The target was the acyl carrier protein of Deinococcus geothermalis.

Target sequence: MATFDEVKEVIVDKLGVDADKVTPEARFVEDLGADSLETVELIMGLEDKFGISISDEDAEKIRTVQAAVDYIGSKQ

Starting binder sequence: MRQVRRVYYYFSALGDPDEFAALIRSALREAGELAEERGYSGVSLSQVEEIVDRIAEEVLRLVEEYPGLVTVEDARRIFEERMAYWVERVLSR

Computed backbone of the complex, before any changes:
């Protein structure tokens, strides 16, 4: 089962942001400052950590921290 | 940027992810700069991303045809050769 803390670990690692900025409501681009490639790297990091494959369609919907947690929860 | 992700996985498996990442960041910047030079205004980030992703699709086709033989230098040449074409194709429609 994916937890917020496990997803947060990936986000901090891939985006290089302060852990205290990673809230459930935080948007990767607008709030955490992810650029285009960092968003790609984040999706790859989630796939690797949780052993899942994220379709291109689903990746476009994963725009907030909570969306990532919910998505991974739905696949495990 | 879905084709970029697929090519990124390919180069990661070959041990060259950082060089490809640098290429993509440069390509995103170059697409925006060329668009401005060509007189396009109001170019969105998603349009720049689409331009880069279309070129990445061409790289992916080569990867699929010649597995393991495509280098980051090959990808760089494709980006250099195809940038102007895709800037026009994406922004003129």
């Amino acid at each position: 089962m994916a937890t917020f803390d496990e997803v947060k670990e990936v986000i901090v690692d891939k985006l290089g942001v302060d852990a205290d900025k990673v809230t459930p409501e935080a948007r990767f681009v607008e709030d955490l400052g992810a650029d285009s490639l960092e968003t790609v790297e984040l999706i790859m990091g989630l796939e690797d950590k949780f052993g899942i494959s994220i379709s291109d369609e689903d990746a476009e919907k994963i725009r907030t921290v909570q969306a990532a947690v919910d998505y991974i929860g739905s696949k495990q | 940027m879905r084709q970029v992700r697929r090519v990124y996985y390919y180069f990661s498996a070959l041990g060259d992810p950082d060089e490809f990442a640098a290429l993509i960041r440069s390509a995103l910047r170059e697409a925006g700069e060329l668009a401005e030079e060509r007189g396009y205004s109001g170019v969105s980030l998603s349009q720049v991303e689409e331009i880069v992703d279309r070129i990445a699709e061409e790289v992916l086709r080569l990867v699929e045809e010649y597995p393991g033989l495509v280098t980051v230098e090959d990808a760089r040449r494709i980006f250099e050769e195809r940038m102007a074409y895709w800037v026009e194709r994406v922004l003129s429609r």

All structures and binding effects described here were predicted by computation; none was measured.

## Mutant 1

The binder received Met1Trp, Arg2Tyr and Ser12Met. Met1 had rested on target Ser36 and Val40, Arg2 had lain against target Asp56, and Ser12 had grazed target Met44. With these changes present, the binder's hold was predicted to loosen greatly, and the starting design remained the parent. No reliable bound structure emerged to show which change was responsible.

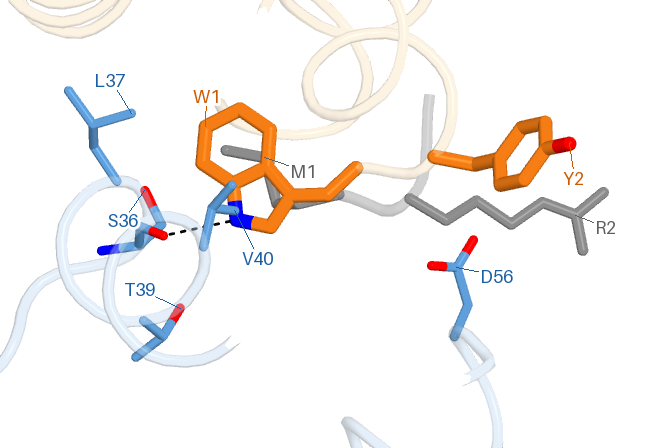
Met1Trp and Arg2Tyr, with old side chains in gray, new ones in orange, and target Ser36, Leu37, Thr39, Val40 and Asp56 in blue. The close-ups each come from a single predicted structure, whose polar contacts are dashed; a bond that most other predictions lack is treated as absent in the text.

## Mutant 2

Tyr8Lys and Arg25Glu were combined with Leu60Arg, outside the interface. Tyr8 had packed against target Leu37, Glu41 and Met44 and hydrogen-bonded to Glu41. Arg25 had touched target Leu37 and formed salt bridges with Asp35 and Glu41. The set was expected to weaken the complex severely and was dropped. Docking was uncertain, but losing the ring and placing an acid near target acids were plausible causes.

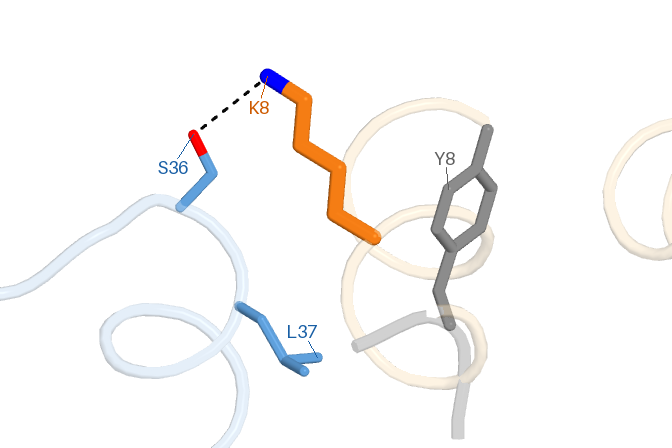
Tyr8Lys with target Ser36 and Leu37, the parent overlaid on the new pose.

## Mutant 3

Ser12Thr altered a helix 1 residue that had only brushed target Met44. In the model, it appeared to leave the binder better at binding, and it was kept. Thr12 touched Met44 just as lightly, so the contacts did not explain the gain.

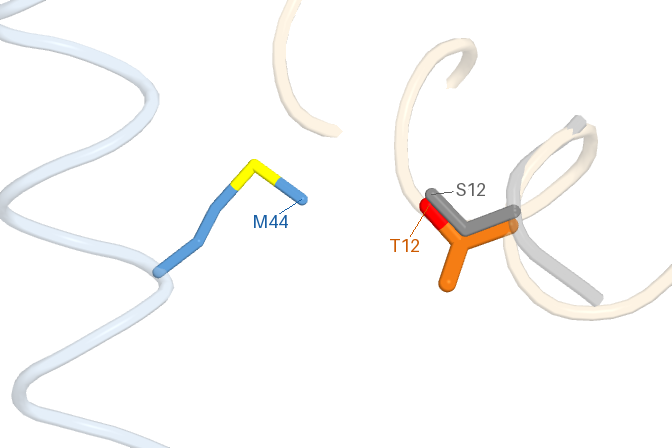
Ser12Thr beside target Met44.

## Mutant 4

Arg2Asn, Arg5Leu and Ala21Phe came together. Arg2 had paired with target Asp56, and Ala21 had grazed target Leu37 and Glu41. Arg5 had lain across target Val40, Ile43 and Met44, forming salt bridges with Glu47 and Asp56 and a hydrogen bond to the Ile54 backbone. The prediction read as a large loss in affinity, and the parent stood. No dependable pose was found, perhaps because two positive charges facing an acidic surface had gone.

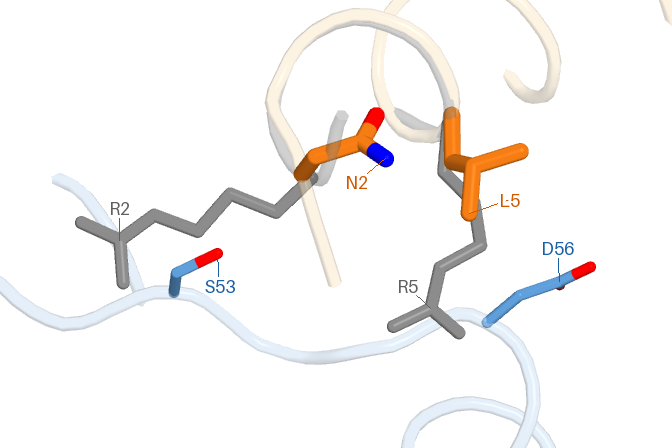
Arg5Leu and Arg2Asn with target Ser53 and Asp56, the parent overlaid on the new pose.

## Mutant 5

Ala21Tyr and Arg25Met both lay in helix 2. Ala21 had skimmed target Leu37 and Glu41, while Arg25 had paired with target Asp35 and leaned on Leu37. This variant was predicted to engage the target far less strongly than the parent and was discarded. Its placement was unresolved; crowding by tyrosine or the missing charge might have been responsible.

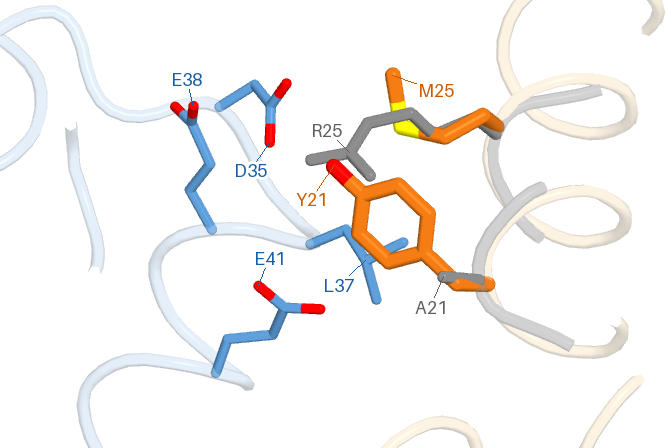
Arg25Met and Ala21Tyr with target Asp35, Leu37, Glu38 and Glu41.

## Mutant 6

Tyr9Arg was joined by Leu14Arg and Leu69Ser. Of the old residues, only Tyr9 had made steady contact, packing against target Met44 and Glu47 and hydrogen-bonding to the latter. With these changes in place, the modelled hold stayed about the same, and the parent was retained.

Arg9 formed salt bridges with target Glu47 and Asp48, packed against Met44 and hydrogen-bonded to its backbone. Among other shifts, however, binder Arg5 lost its bridge to Glu47 and binder Asp53 approached the like-charged target Asp56. Gains and losses may have cancelled.

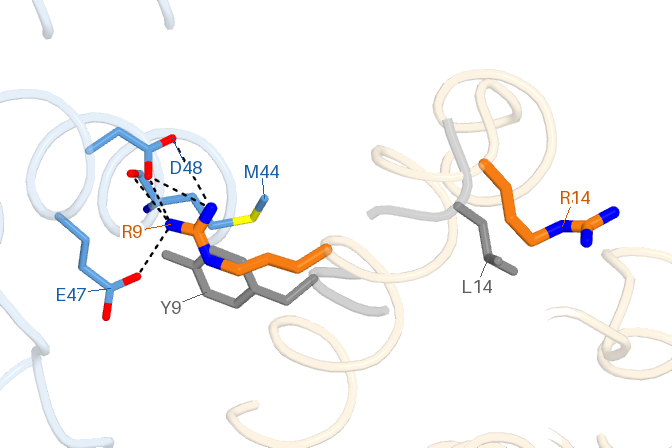
Tyr9Arg and Leu14Arg with target Met44, Glu47 and Asp48.

## Mutant 7

Pro17Ala and Glu37Arg in helix 2, and Leu91Ala in helix 4, replaced residues without lasting target contacts. They were expected to strengthen the complex slightly, and all were carried forward. The new residues also stayed off the target, so any benefit was presumably indirect, perhaps through helix stability or overall charge.

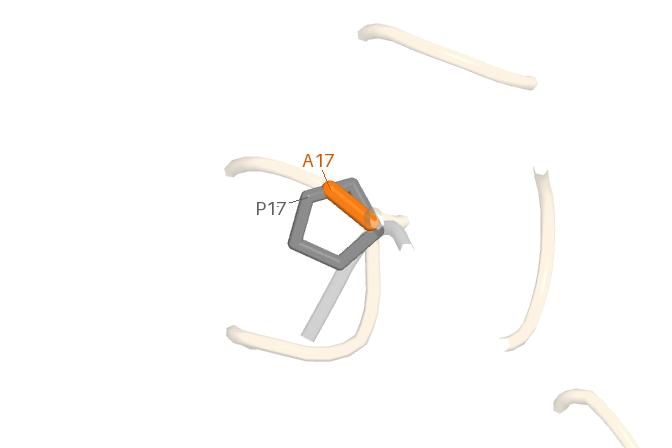
Pro17Ala, with no target residue near enough to draw.

## Mutant 8

Arg37Glu restored a glutamate outside the interface, and Leu45Glu replaced a helix 3 residue that had grazed target Ser36. The computed verdict was probably no real difference in affinity, so neither was adopted. Glu45 hydrogen-bonded to Ser36 and binder Arg2 paired with target Glu57, but such polar contacts may barely repay the cost of shedding water.

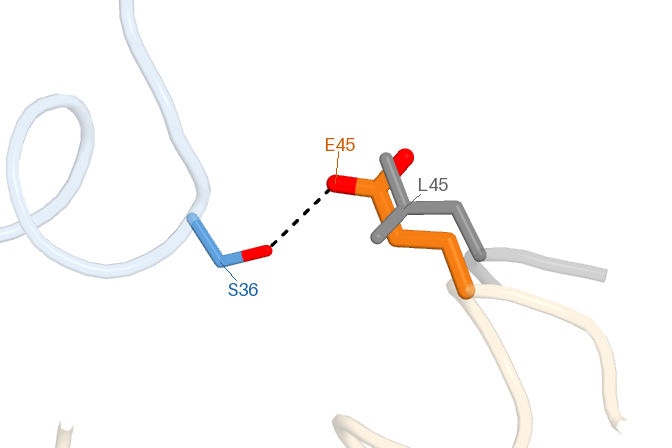
Leu45Glu beside target Ser36.

## Mutant 9

Tyr9Arg was made alone, replacing a ring that had rested on target Met44 and hydrogen-bonded to Glu47. The variant was predicted to engage the target about as strongly as the parent, which stayed. Arg9 again bridged to target Glu47 and Asp48 and held Met44, apparently an even exchange for the tyrosine's contacts.

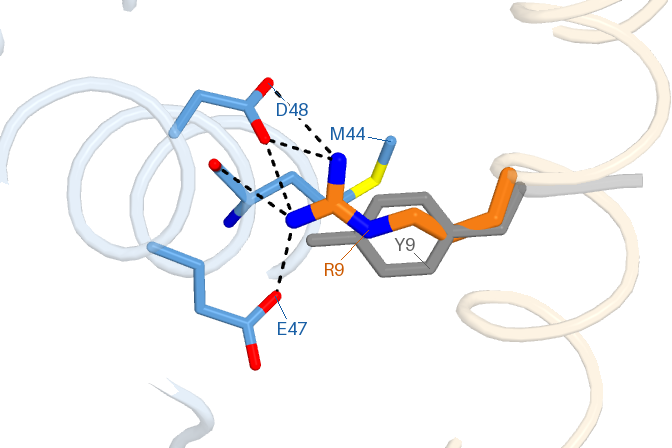
Tyr9Arg with target Met44, Glu47 and Asp48.

## Mutant 10

Ala17Pro, Ala22Ser and Arg82Asn altered binder positions with no persistent target contact. With all three present, the predicted hold was essentially unaltered, and none was kept. They remained off the interface, though binder Tyr9 gained packing against target Glu47. Ala17 thus seemed dispensable.

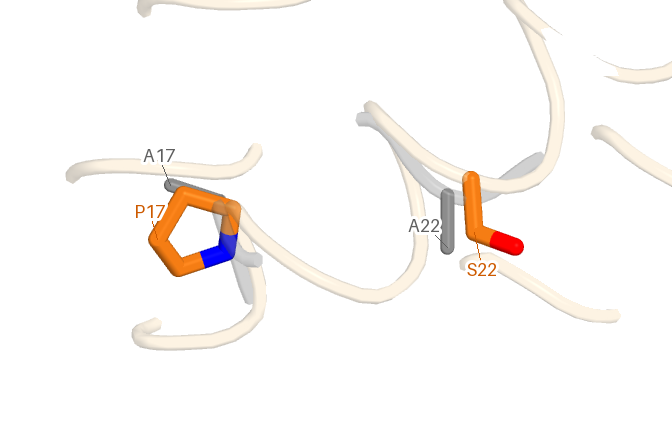
Ala17Pro and Ala22Ser, with no target residue in drawing range.

## Mutant 11

Arg5Asn and Arg25Trp replaced two arginines. Arg5 had spanned the target's hydrophobic patch and bridged to Glu47 and Asp56; Arg25 had paired with target Asp35 and Glu41. The pair was expected to weaken the complex and was rejected.

The binder docked differently. Trp25 covered target Val40, Ile43 and Met44 and hydrogen-bonded to Asp56, while Asn5 merely brushed target Leu37 and Glu41. Covering the patch with a ring apparently could not replace the lost salt bridges.

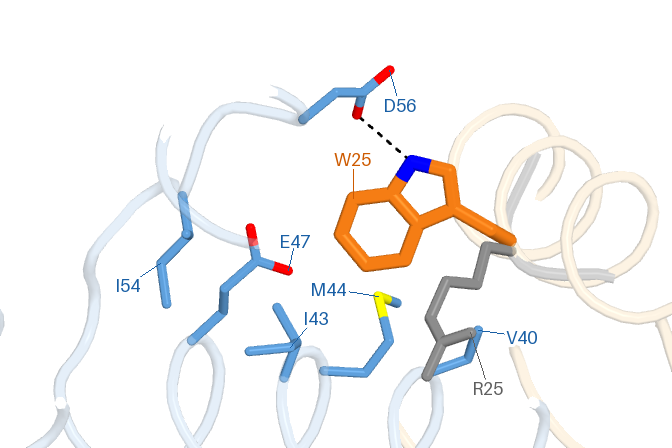
Arg25Trp with target Val40, Ile43, Met44, Glu47, Ile54 and Asp56, the parent overlaid on the new pose.

## Mutant 12

Ser46Glu and Ala91Leu changed residues in helices 3 and 4 that had not steadily touched the target. In the model, they left the binder no better or worse, and the parent stood. Neither made contact, and new salt bridges from binder Arg2 to target Glu60 and binder Arg6 to target Asp56 brought no evident benefit.

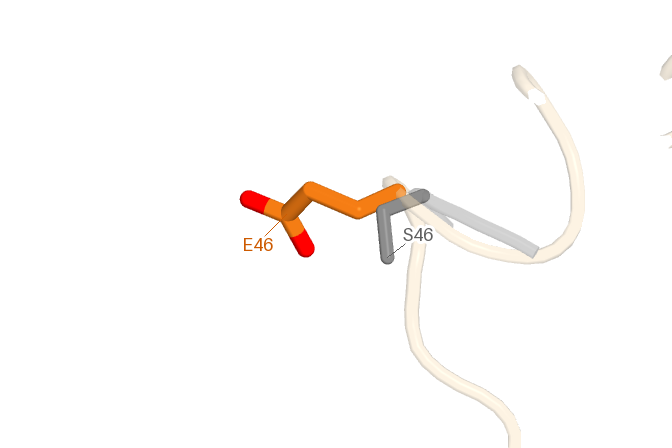
Ser46Glu, with no target residue close enough to show.

## Mutant 13

Tyr8Asn, Tyr9Asp and Glu49Ser replaced residues that had hydrogen-bonded to target Glu41, Glu47 and Ser36, respectively. Both tyrosines had also packed against target Met44. The prediction pointed to a large loss in affinity, and the set was dropped. No convincing complex formed; shorter side chains probably sacrificed packing, and Asp9 may have repelled the target's acids.

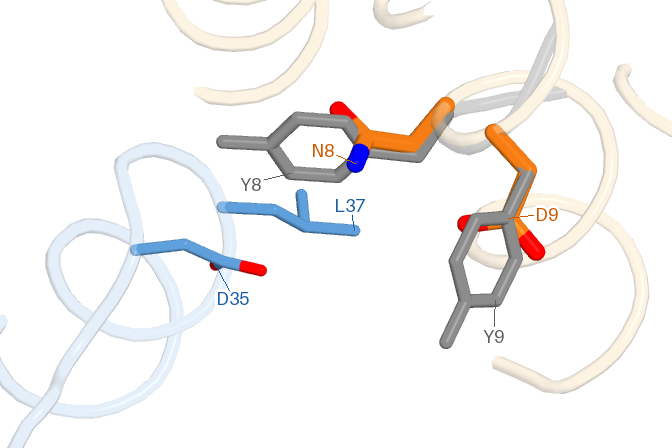
Tyr8Asn and Tyr9Asp with target Asp35 and Leu37, the parent overlaid on the new pose.

## Mutant 14

Tyr8Asn was paired with Ala21Val. Tyr8 had covered target Leu37, Glu41 and Met44, and Ala21 had skimmed the first two. This variant was predicted to engage the target far less strongly than the parent and was set aside. In an altered pose, Asn8 touched only target Leu37, while Val21 met target Ser36 and Leu37. Losing the ring was a likely cause, although valine's bulk could have contributed.

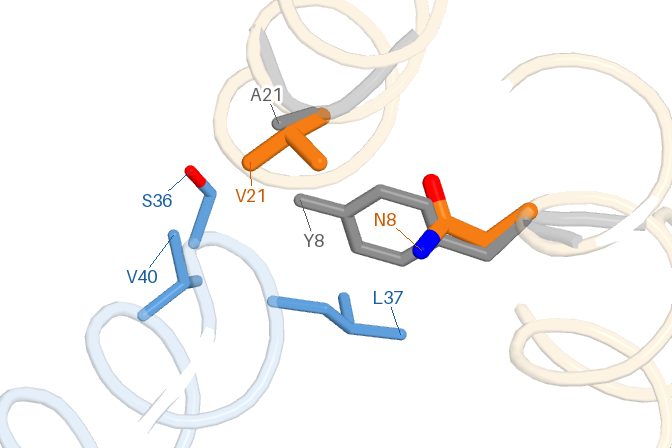
Tyr8Asn and Ala21Val with target Ser36, Leu37 and Val40, the parent overlaid on the new pose.

## Mutant 15

Tyr9His and Arg25Thr were made together. Tyr9 had contacted target Met44 and Glu47, and Arg25 target Asp35, Leu37 and Glu41. With both present, the hold was predicted to stay roughly level, and the parent was kept. The binder shifted, leaving His9 without steady contact and Thr25 grazing target Val40 and Asp56. The new arrangement may have compensated, but these contacts did not show how.

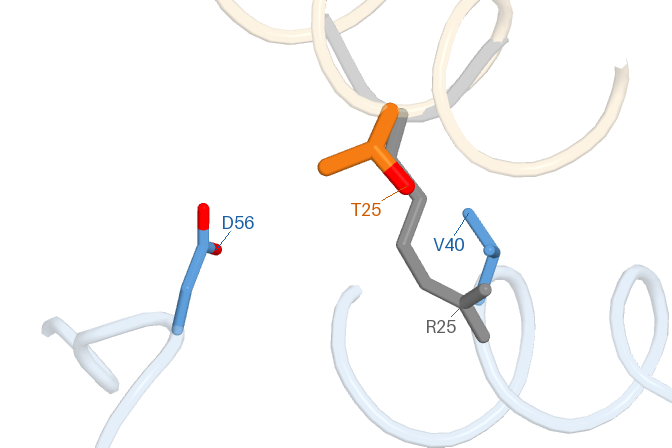
Arg25Thr with target Val40 and Asp56, the parent overlaid on the new pose.

## Mutant 16

Arg5Leu alone replaced the residue that had joined target Val40, Ile43 and Met44 with Glu47, Asp56 and the Ile54 backbone. It was expected to weaken the complex drastically and was rejected. No trustworthy pose remained. Leucine is hydrophobic but cannot form salt bridges or side-chain hydrogen bonds, so arginine's reach and charged tip were probably essential.

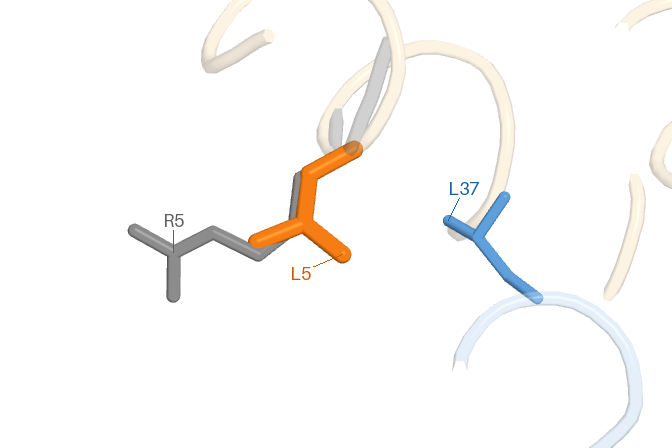
Arg5Leu with target Leu37, the parent overlaid on the new pose.

## Mutant 17

Gln3Phe accompanied Leu45Glu. Gln3 had lacked steady contact, and Leu45 had brushed target Ser36. In the model, the pair appeared to leave the binder better at binding, and both were carried forward. Glu45 hydrogen-bonded to Ser36, while Phe3 stayed off the target. That bond had brought no net gain in mutant 8, so Phe3 may have helped indirectly, though it was never tested alone.

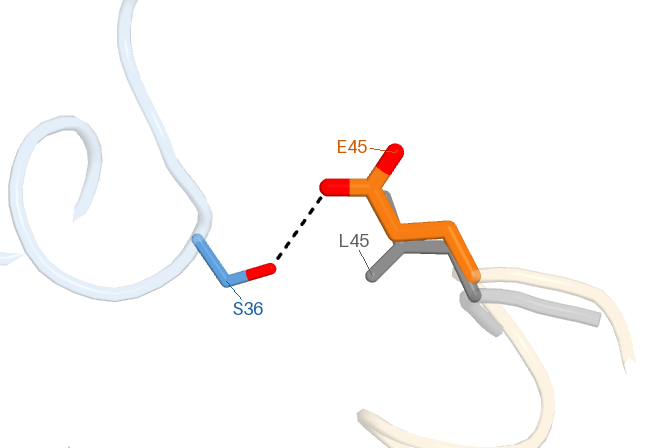
Leu45Glu next to target Ser36.

## Mutant 18

Arg37Glu, Glu45Leu and Ser46Glu were combined. Only Glu45 had made steady contact, through its hydrogen bond to target Ser36. The computed reading was probably no real difference in affinity, and the parent remained. Leu45 only grazed Ser36, again suggesting that the bond contributed little.

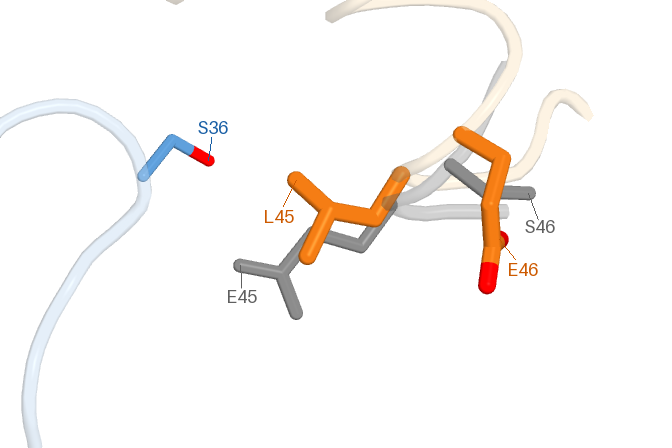
Glu45Leu and Ser46Glu with target Ser36.

## Mutant 19

Arg6Pro and Ala13Glu in helix 1, and Asp16His in helix 2, replaced residues with no stable target contact in the parent. The variant was predicted to engage the target more strongly than the parent and was adopted. None of the new residues made steady contact either, leaving the gain unexplained.

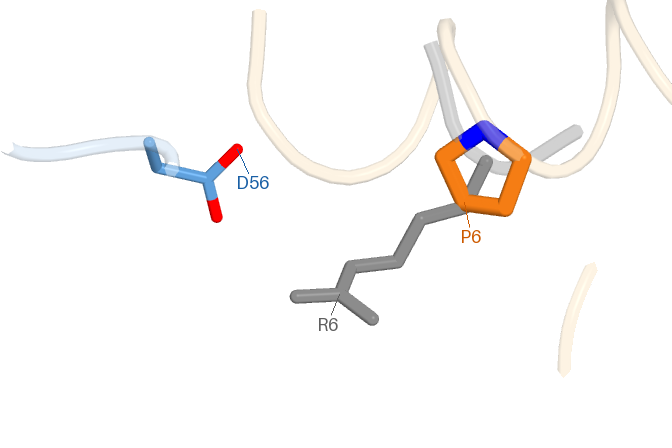
Arg6Pro with target Asp56.

## The resulting design

Mutant 19 was the best design, predicted to bind far better than the start. It carried Gln3Phe, Arg6Pro, Ser12Thr, Ala13Glu, Asp16His, Pro17Ala, Glu37Arg, Leu45Glu and Leu91Ala, and its interface was modelled with confidence.

Final binder sequence: MRFVRPVYYYFTELGHADEFAALIRSALREAGELAERRGYSGVSESQVEEIVDRIAEEVLRLVEEYPGLVTVEDARRIFEERMAYWVERVASR

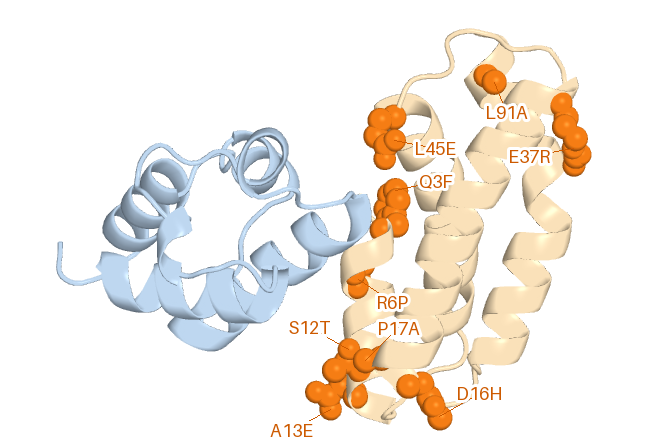
The final complex, with the target pale blue, the binder pale orange, and side chains differing from the start as orange spheres.

## What the target wanted

The predictions favored a binder that covered target Leu37, Val40, Ile43 and Met44 while pairing with the surrounding acids. The clearest requirement was arginine at binder position 5, whose long stem lay on the hydrophobic patch while its tip reached target Glu47 and Asp56. Tyrosine was favored at position 8, offering both a ring and a hydrogen bond, although it was only ever replaced alongside other changes.

Binder position 9 accepted tyrosine or arginine. Arginine suited position 25, beside target Asp35; its only tolerated replacement came with a different pose. At the edges, binder Met1 and Ile24 supplied hydrophobic packing, Arg2 paired with target Asp56, and binder Leu28, Glu45 and Glu49 met target Ser36.

The predictions disfavored leucine at binder position 5, as well as combinations that removed the ring at 8, placed acids at 9 or 25, enlarged Ala21, or put aromatics at 1 and 2. They favored preserving the central contacts and varying the positions around them, where all the modelled gains arose.